The starting design is a nanobody directed at an S-adenosylmethionine-dependent methyltransferase domain-containing protein from a Deltaproteobacteria bacterium.

Target sequence: MRRVDGDSGLDHLAGPAIPDTLVVEEAGLRFLVRPAVGQKTGLFIDQREHRMRVGRCASGTEVINLFAYTGGFSVHAAAAGASRVTTVDIAPDAVADAKENFRLNGIPVDRHVFAVADAFAWKPHHPAGLVVCDPPNLSTGRKSDQRARSAYRDLATEAGRMTAEDGILATASCTARLSMERWTESVAEGLRKCGRWSWLWRAGEPPDHPVAQAHPEGRYLKFALAARLPS

Starting nanobody: QVQLVETGGGSVQAGDSLTLSCAASERISNFRKIGWYRQVPGKEREPVAALYVGIDIPNYADSVEGRFTISRDNAKNTMYLRMSSLKPEDTAVYYCAARPPRGSSRSQYYWGQGTQVTVSS

Predicted complex (target, then binder):
């Protein structure tokens, strides 16, 4: 992602005053970022390649983005030619920023859906050709290995039900509690409850991220693409 | 209406290689998924190889993995199935198929007319 606003030129040698909001660029797309809010800027560090990969899956199909936050995956999908993107997040301010991110890229907001809703309870009217499921960390406590596995399994089942035959589920996790192997086993268990699936892509940690080396939080990121096979 | 036309079928000996071609009447990039299916008389059509166009990742039926390769040439609007180490069990009519990108409904595949592949022992 790359900065493009006028205040961005103040990354001078002595460290400029940080504005409340910035507009940054990623793959030719523009995004609103709020530096003082912290975690919400993780967009730069650990998901860029995944957002681009998801975009390549979106042309001509409907897309659902669960736990969408400010719509990073949604903007990539819409810009790549998705017929409709549904952006779901529980935070009203995040959904408002997602709409603004569409506007920053010249994407008509009225052709897409924005829902302030709890993604754990939200249901679409029909399945989509691409579903993105990037939940918050579902891990807590010692006994939560089993609870974390059950949570990712159950969420995978629900996201899988939202995915049309021949569609793709993009699913992620930031948990340190489960290995890539155990997380993918839990997701696969959940997916078997709603159909037949094939893995297309799985990645634990991006191998070439200098920022990830300086900020080890990114080393826990897990990402996978699964295709729903016809019955 | 999308037209798909297979060529390259024929008779070969076990162990030989054969490459099937499928010319599409429109750009391969217009599809979500392209693939090859085969059918033995009296049995249902079964998937052989598939490719999700946007991410360019193939998958294969277990019976052909390591022996068959799906590919495409966007400039020629053509997809291919390179079949090596052919076995008599690979004898079938082979169909190319393409799926439009509509993922929220029961979208239908477009199919070629089929090309016969016969593998003699």

Numbering runs sequentially along each chain, without an antibody scheme. The structures, and every verdict that binding rises, falls or holds, are computed rather than measured.

The binder gathers Lys33 of CDR1 and Arg99 and Tyr109 of CDR3 around the target's Asp166. Its CDR2 residues Tyr52, Ile55 and Ile57 cover a largely hydrophobic patch that includes the target's Ile168, Leu200, Trp201 and Ala227. Binder Arg32 hydrogen-bonds to the backbone of target Cys57, Gly129 and Asp166, while binder Pro101 meets the target loop at Gly60 and Thr61. Each mutant is compared with its parent, the best design up to that point.

## Mutant 1: R32Y, S104R, Y109H

Should R32Y, S104R and Y109H be adopted, the target is predicted to be held more weakly. Tyr32 rests on the target's Thr61 but keeps only the Gly129 hydrogen bond, and His109 gives up the tyrosine's bond to Asp166. Arg104 gains a backbone bond to target Glu62 but lies near the like charge of target Arg84. Lost bonds or repulsion could be responsible. The parent stays.

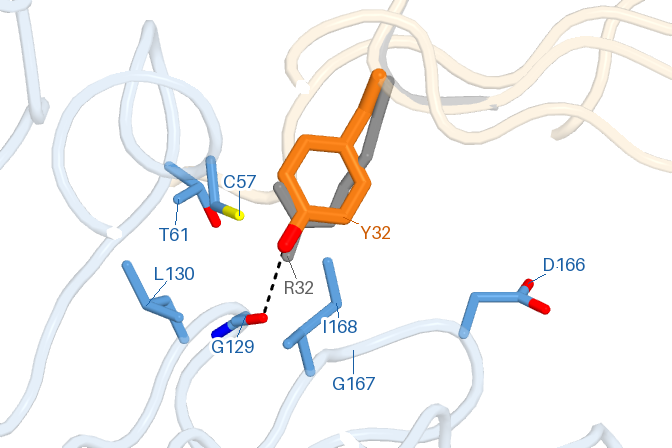
R32Y near target Cys57, Thr61 and Gly129, with the old side chain gray, the new one orange and target residues blue. Here and below, any dashes link polar atoms that lie close in one sampled model; the description keeps to bonds found in a majority of the models.

## Mutant 2: G103L

With G103L, the binder is predicted to bind more tightly. Glycine, having no side chain, only skims the target, whereas leucine reaches from CDR3 to pack against its Gly129, Ala164 and Asp166. Filling this space apparently outweighs the loss of a hydrogen bond from binder Arg99 to the Glu165 backbone. This mutant becomes the parent.

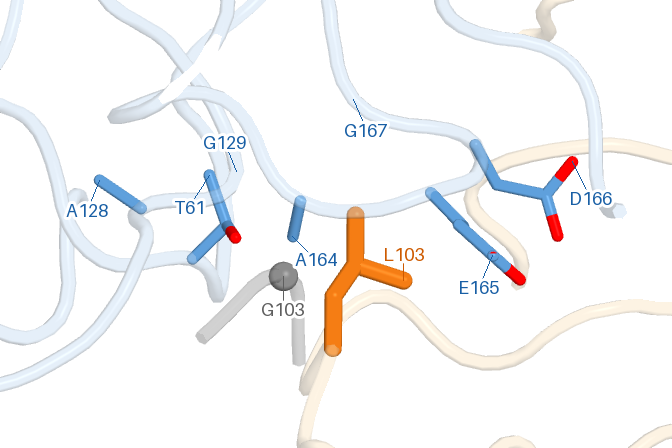
G103L beside target Gly129, Ala164 and Asp166.

## Mutant 3: R32F, S104T

Together, R32F and S104T appear beneficial to predicted binding. Phe32 trades arginine's backbone hydrogen bonds for packing on the target's Thr61 and Ile168, and binder Tyr52 loses its bond to the Asp166 backbone. Neither serine nor threonine at 104 makes lasting contact. An aromatic ring may suit this partly nonpolar spot, though its effect is not isolated. Both substitutions are kept.

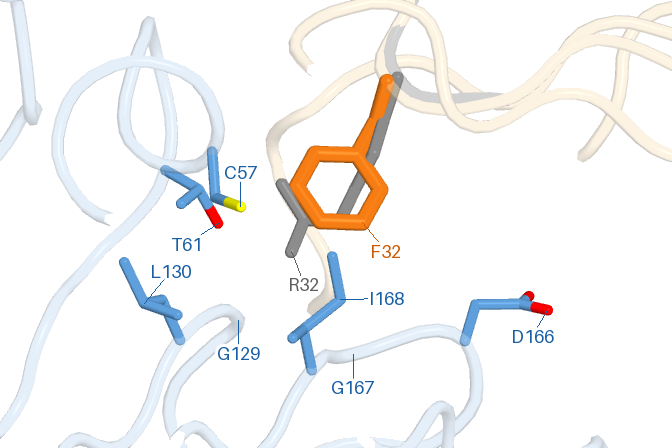
R32F near target Thr61 and Ile168.

## Mutant 4: G54D, I55V

For G54D with I55V, computed affinity falls far below the parent's. Asp54 comes against the target's Arg56 without forming a salt bridge, and Val55 retains isoleucine's contacts with Arg56 and Cys57. Further along CDR2, Ile57 leaves target Trp201. The loop may depend on glycine's conformational freedom or isoleucine's extra bulk, but the contacts hardly explain so large a drop. Neither substitution is kept.

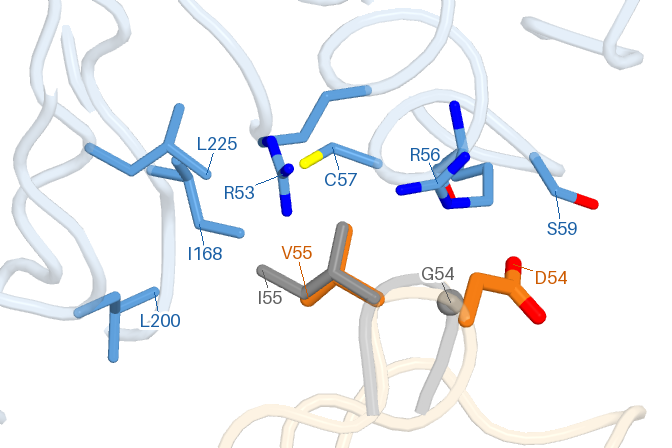
G54D and I55V facing target Arg56 and Cys57.

## Mutant 5: N59I, R102D, S107G

N59I, R102D and S107G in the binder are expected to raise affinity. Asn59 hydrogen-bonds to the target's Ser198; isoleucine instead packs on both Ser198 and Leu200, extending the hydrophobic face of CDR2. Binder Tyr52 also recovers its bond to the Asp166 backbone. Position 102 still only grazes target Gly60, and 107 remains free of steady contact. Ile59 is a plausible but unproven source of the gain, and all three substitutions pass to the new parent.

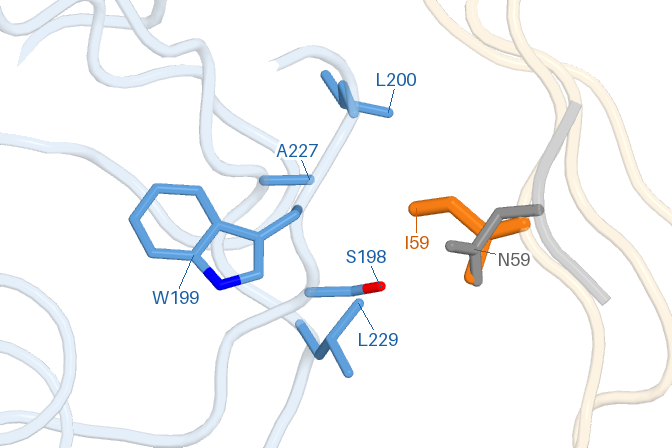
N59I beside target Ser198 and Leu200.

## Mutant 6: Y52V, D102T

Should Y52V and D102T be adopted, a weaker hold on the target is expected. Tyr52 spans the target's Asp166, Ile168, Leu200 and Ala227 and hydrogen-bonds to the Asp166 backbone. The short valine reaches only Leu200, and binder Ile59 shifts from Ser198 to Leu229. Since Thr102 is as peripheral as the aspartate it replaces, the missing ring is the likelier cause. The parent is retained.

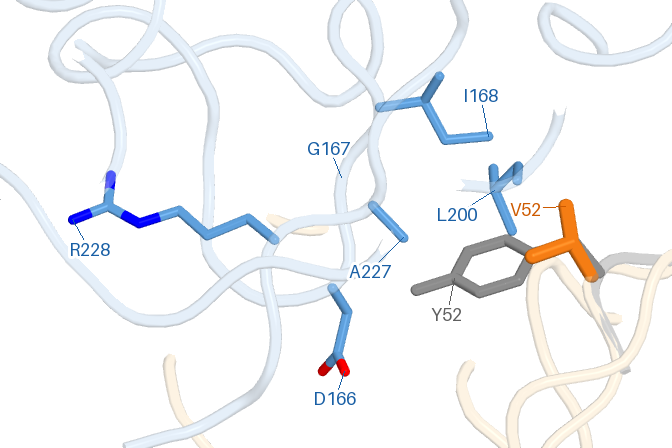
Y52V among target Asp166, Ile168, Leu200 and Ala227.

## Mutant 7: I59T, D102E, Y109Q

With I59T, D102E and Y109Q, the modelled binder holds the target less tightly. The smaller, more polar Thr59 scarcely reaches the target's Ser198 and Leu200, while Glu102 remains marginal. Gln109 loses tyrosine's contact with Asp166, and binder Tyr52 also disengages from that residue. Both the hydrophobic patch and the aspartate are thus less well covered, and either could account for the decline. The mutant is set aside.

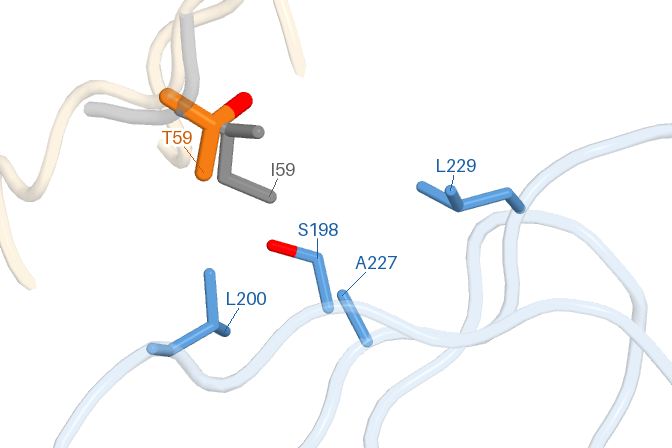
I59T near target Ser198 and Leu200.

## Mutant 8: S29D, F32Y, Y109R

The combination of S29D, F32Y and Y109R appears inconsequential for predicted binding. Binder position 29 stays clear of the target. Tyr32 keeps the packing on Thr61 and Ile168 and adds hydrogen bonds to the backbone of Cys57 and Gly129. Arg109 replaces tyrosine's hydrogen bond to Asp166 with a salt bridge and touches target Pro230. New polar contacts may merely repay the cost of displacing water. The parent is unchanged.

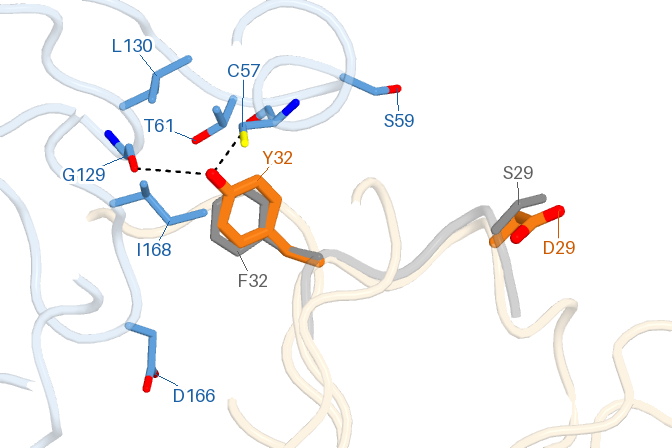
F32Y and S29D, with target Cys57, Thr61, Gly129 and Ile168.

## Mutant 9: I57L

For I57L, computed affinity shows no real departure from the parent's. Leucine packs on the target's Leu200 and Trp201 just as isoleucine does, suggesting that this spot accepts a hydrophobic side chain of that size with either branching pattern. Ile57 stays.

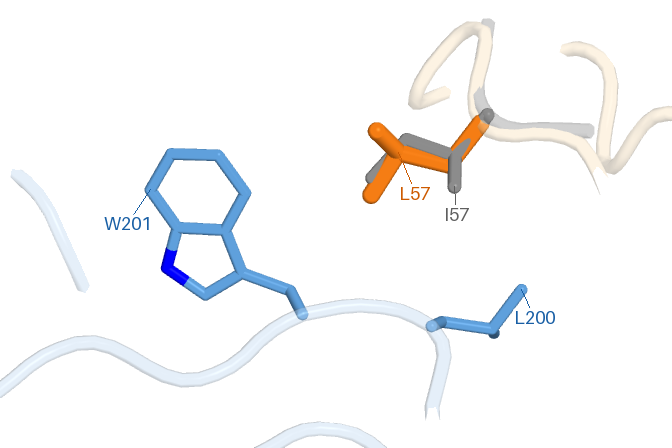
I57L against target Leu200 and Trp201.

## Mutant 10: Y52W, L103R

Y52W and L103R in the binder are expected to lower affinity. Trp52 reproduces tyrosine's contacts, but Arg103 abandons the target's Gly129 and Asp166 for a salt bridge with Glu62. Binder Pro101 loses its backbone bond to Thr61, and Ile55 takes over from Ile59 on target Leu200. The ion pair may be a poor exchange for leucine's packing, although the bulkier tryptophan could share the blame. Both are discarded.

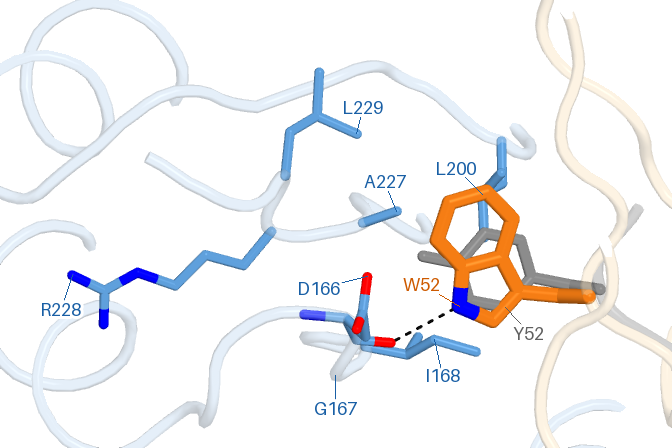
Y52W among target Asp166, Ile168, Leu200 and Ala227.

## Mutant 11: R99K, D102E, L103F

Should R99K, D102E and L103F be adopted, the target is predicted to be held about equally tightly. Lys99 still lies against the target's Asp166 but lacks arginine's salt bridge, and Glu102 just brushes Gly60. Phe103 keeps leucine's contacts and adds Ala164 and Gly167. The Arg99 salt bridge may be dispensable, or its loss may be offset by the wider packing. The parent stands.

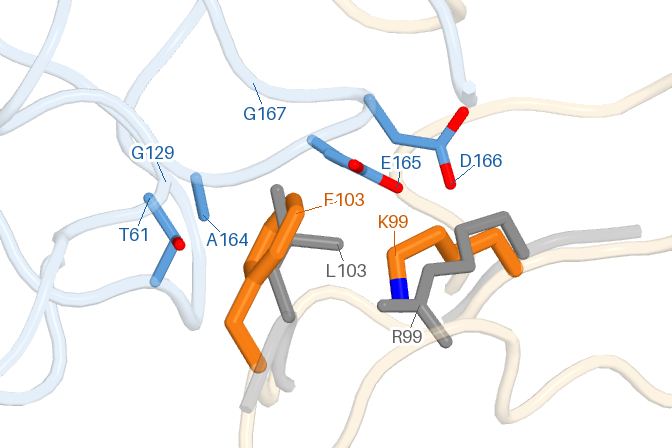
L103F and R99K around target Gly129, Ala164 and Asp166.

## Mutant 12: I55N, P101L

With I55N and P101L, the binder is predicted to bind far less tightly. No reliable bound arrangement emerges, so the new contacts are unknown. In the parent, Ile55 packs on the target's Arg56 and Cys57, while Pro101 rests on Gly60 and Thr61 and forms a backbone bond to the latter. Asparagine removes nonpolar surface and leucine removes proline's restraint on CDR3; either might unseat the binder. Neither is carried forward.

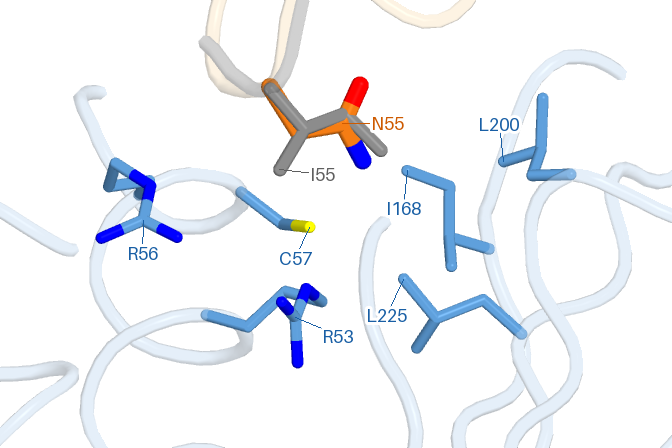
I55N laid onto the parent's pose, near target Arg56 and Cys57.

## Mutant 13: G54S, L103A

G54S with L103A appears strongly detrimental to predicted binding. Ser54 gains a hydrogen bond to the backbone of target Arg56, but Ala103 is too short to maintain the packing on Gly129 and Asp166. Binder Phe32 and Pro101 no longer pack on Thr61, nor Ile55 on Arg56. Vacating leucine's site probably contributes, and, as in mutant 4, replacing Gly54 may disturb CDR2. The parent is kept.

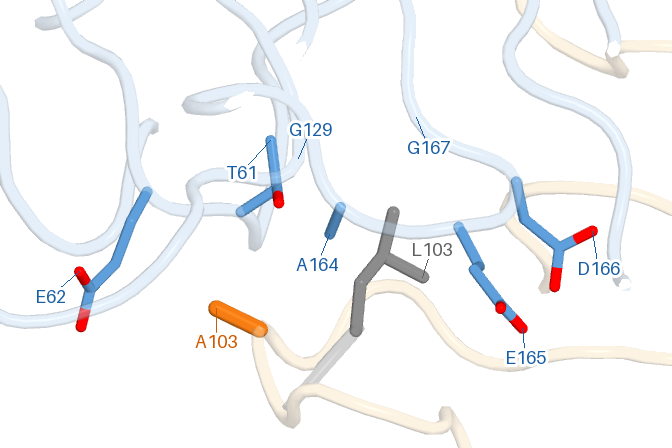
L103A with target Glu62, Gly129 and Asp166.

## Mutant 14: K33R, I59A, Y109M

For K33R, I59A and Y109M together, computed affinity declines steeply from the parent's. Arg33 preserves lysine's salt bridge to the target's Asp166. Ala59, however, falls almost out of reach of Ser198 and Leu200, and Met109 loses tyrosine's hydrogen bond and nearly all contact with Asp166. These losses echo mutant 7 and seem more likely causes than the conservative exchange at 33. All three are dropped.

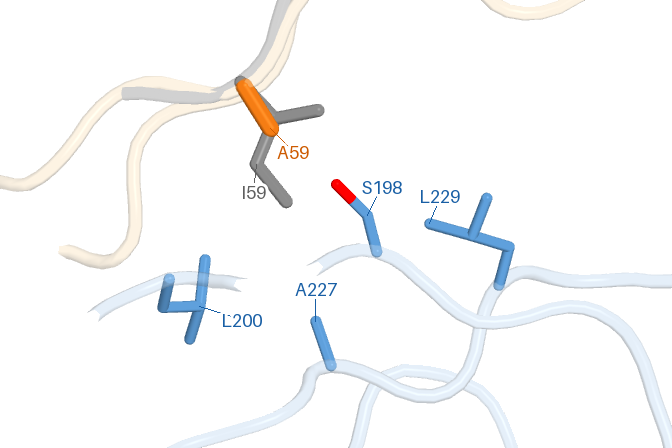
I59A near target Ser198 and Leu200.

## Mutant 15: L103F

L103F in the binder is expected to leave affinity essentially intact. The ring again adds the target's Ala164 and Gly167 to leucine's contacts, while binder Phe32 gains Gly167 and Ile55 slips off Arg56. Leucine apparently fills the site well enough. This result also suggests that R99K and D102E together cost little in mutant 11. Leu103 remains.

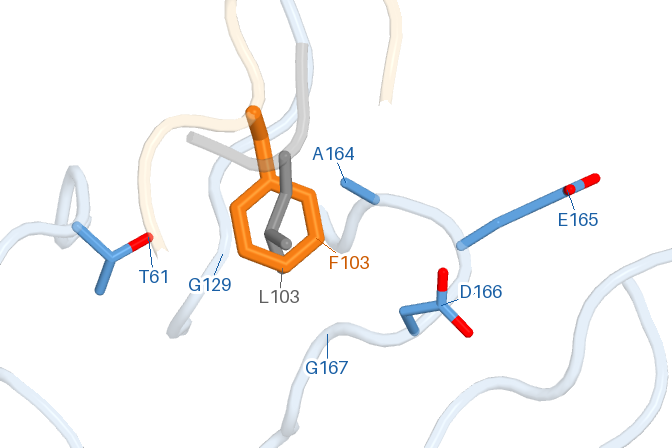
L103F beside target Gly129, Ala164, Asp166 and Gly167.

## Mutant 16: I59T, L103Y

Should I59T and L103Y be adopted, the predicted hold on the target weakens. Thr59 once more makes only glancing contact with the target's Ser198 and Leu200. Tyr103 packs on Gly129 and Ala164 but leaves Asp166. Threonine at 59 is shared with mutant 7, which points toward lost hydrophobic cover, though the tyrosine hydroxyl may also fit poorly. The parent stays.

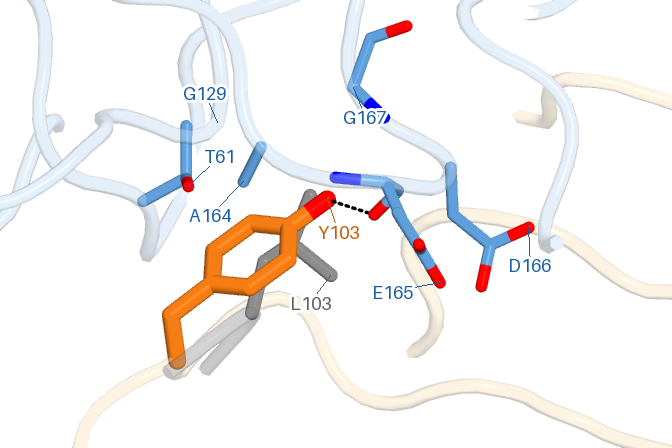
L103Y near target Gly129, Ala164 and Asp166.

## What the target favors

The best design overall is mutant 5, carrying R32F, N59I, R102D, G103L, S104T and S107G. It is predicted to bind far more tightly than the starting nanobody, and its interface is modelled with confidence.

Final nanobody: QVQLVETGGGSVQAGDSLTLSCAASERISNFFKIGWYRQVPGKEREPVAALYVGIDIPIYADSVEGRFTISRDNAKNTMYLRMSSLKPEDTAVYYCAARPPDLTSRGQYYWGQGTQVTVSS

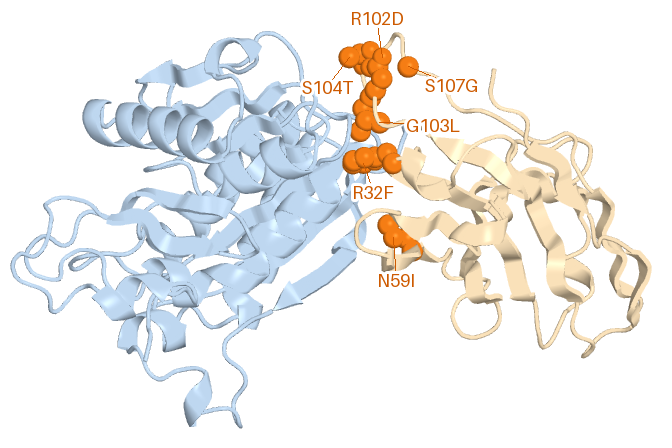
The final complex, with the target pale blue, the binder pale orange and side chains that differ from the start as orange spheres.

The predictions favor hydrophobic packing around a polar anchor. The anchor is the target's Asp166, met by binder Lys33, Arg99 and Tyr109. Lysine appears acceptable at 99 and arginine at 109, whereas histidine, glutamine and methionine at 109 lose hold of the aspartate and occur only in mutants predicted to be weaker.

The best-supported preference is for a large nonpolar side chain, leucine or phenylalanine, at binder position 103 against target Gly129 and Asp166. The models also favor an aromatic ring at 32 against Thr61 and Ile168, and a CDR2 with tyrosine at 52, isoleucine or leucine at 57 and isoleucine at 59 over the Leu200 patch. Binder positions 29, 102, 104 and 107 contribute little direct contact in this design.

The predictions argue against shrinking the binder's side chains at 52, 59 or 103, placing a polar group at 59 or a charge at 103, and disturbing Gly54, Ile55 or Pro101, although most of that evidence comes from combined substitutions. An added hydrogen bond or salt bridge does not appear to make up for lost packing.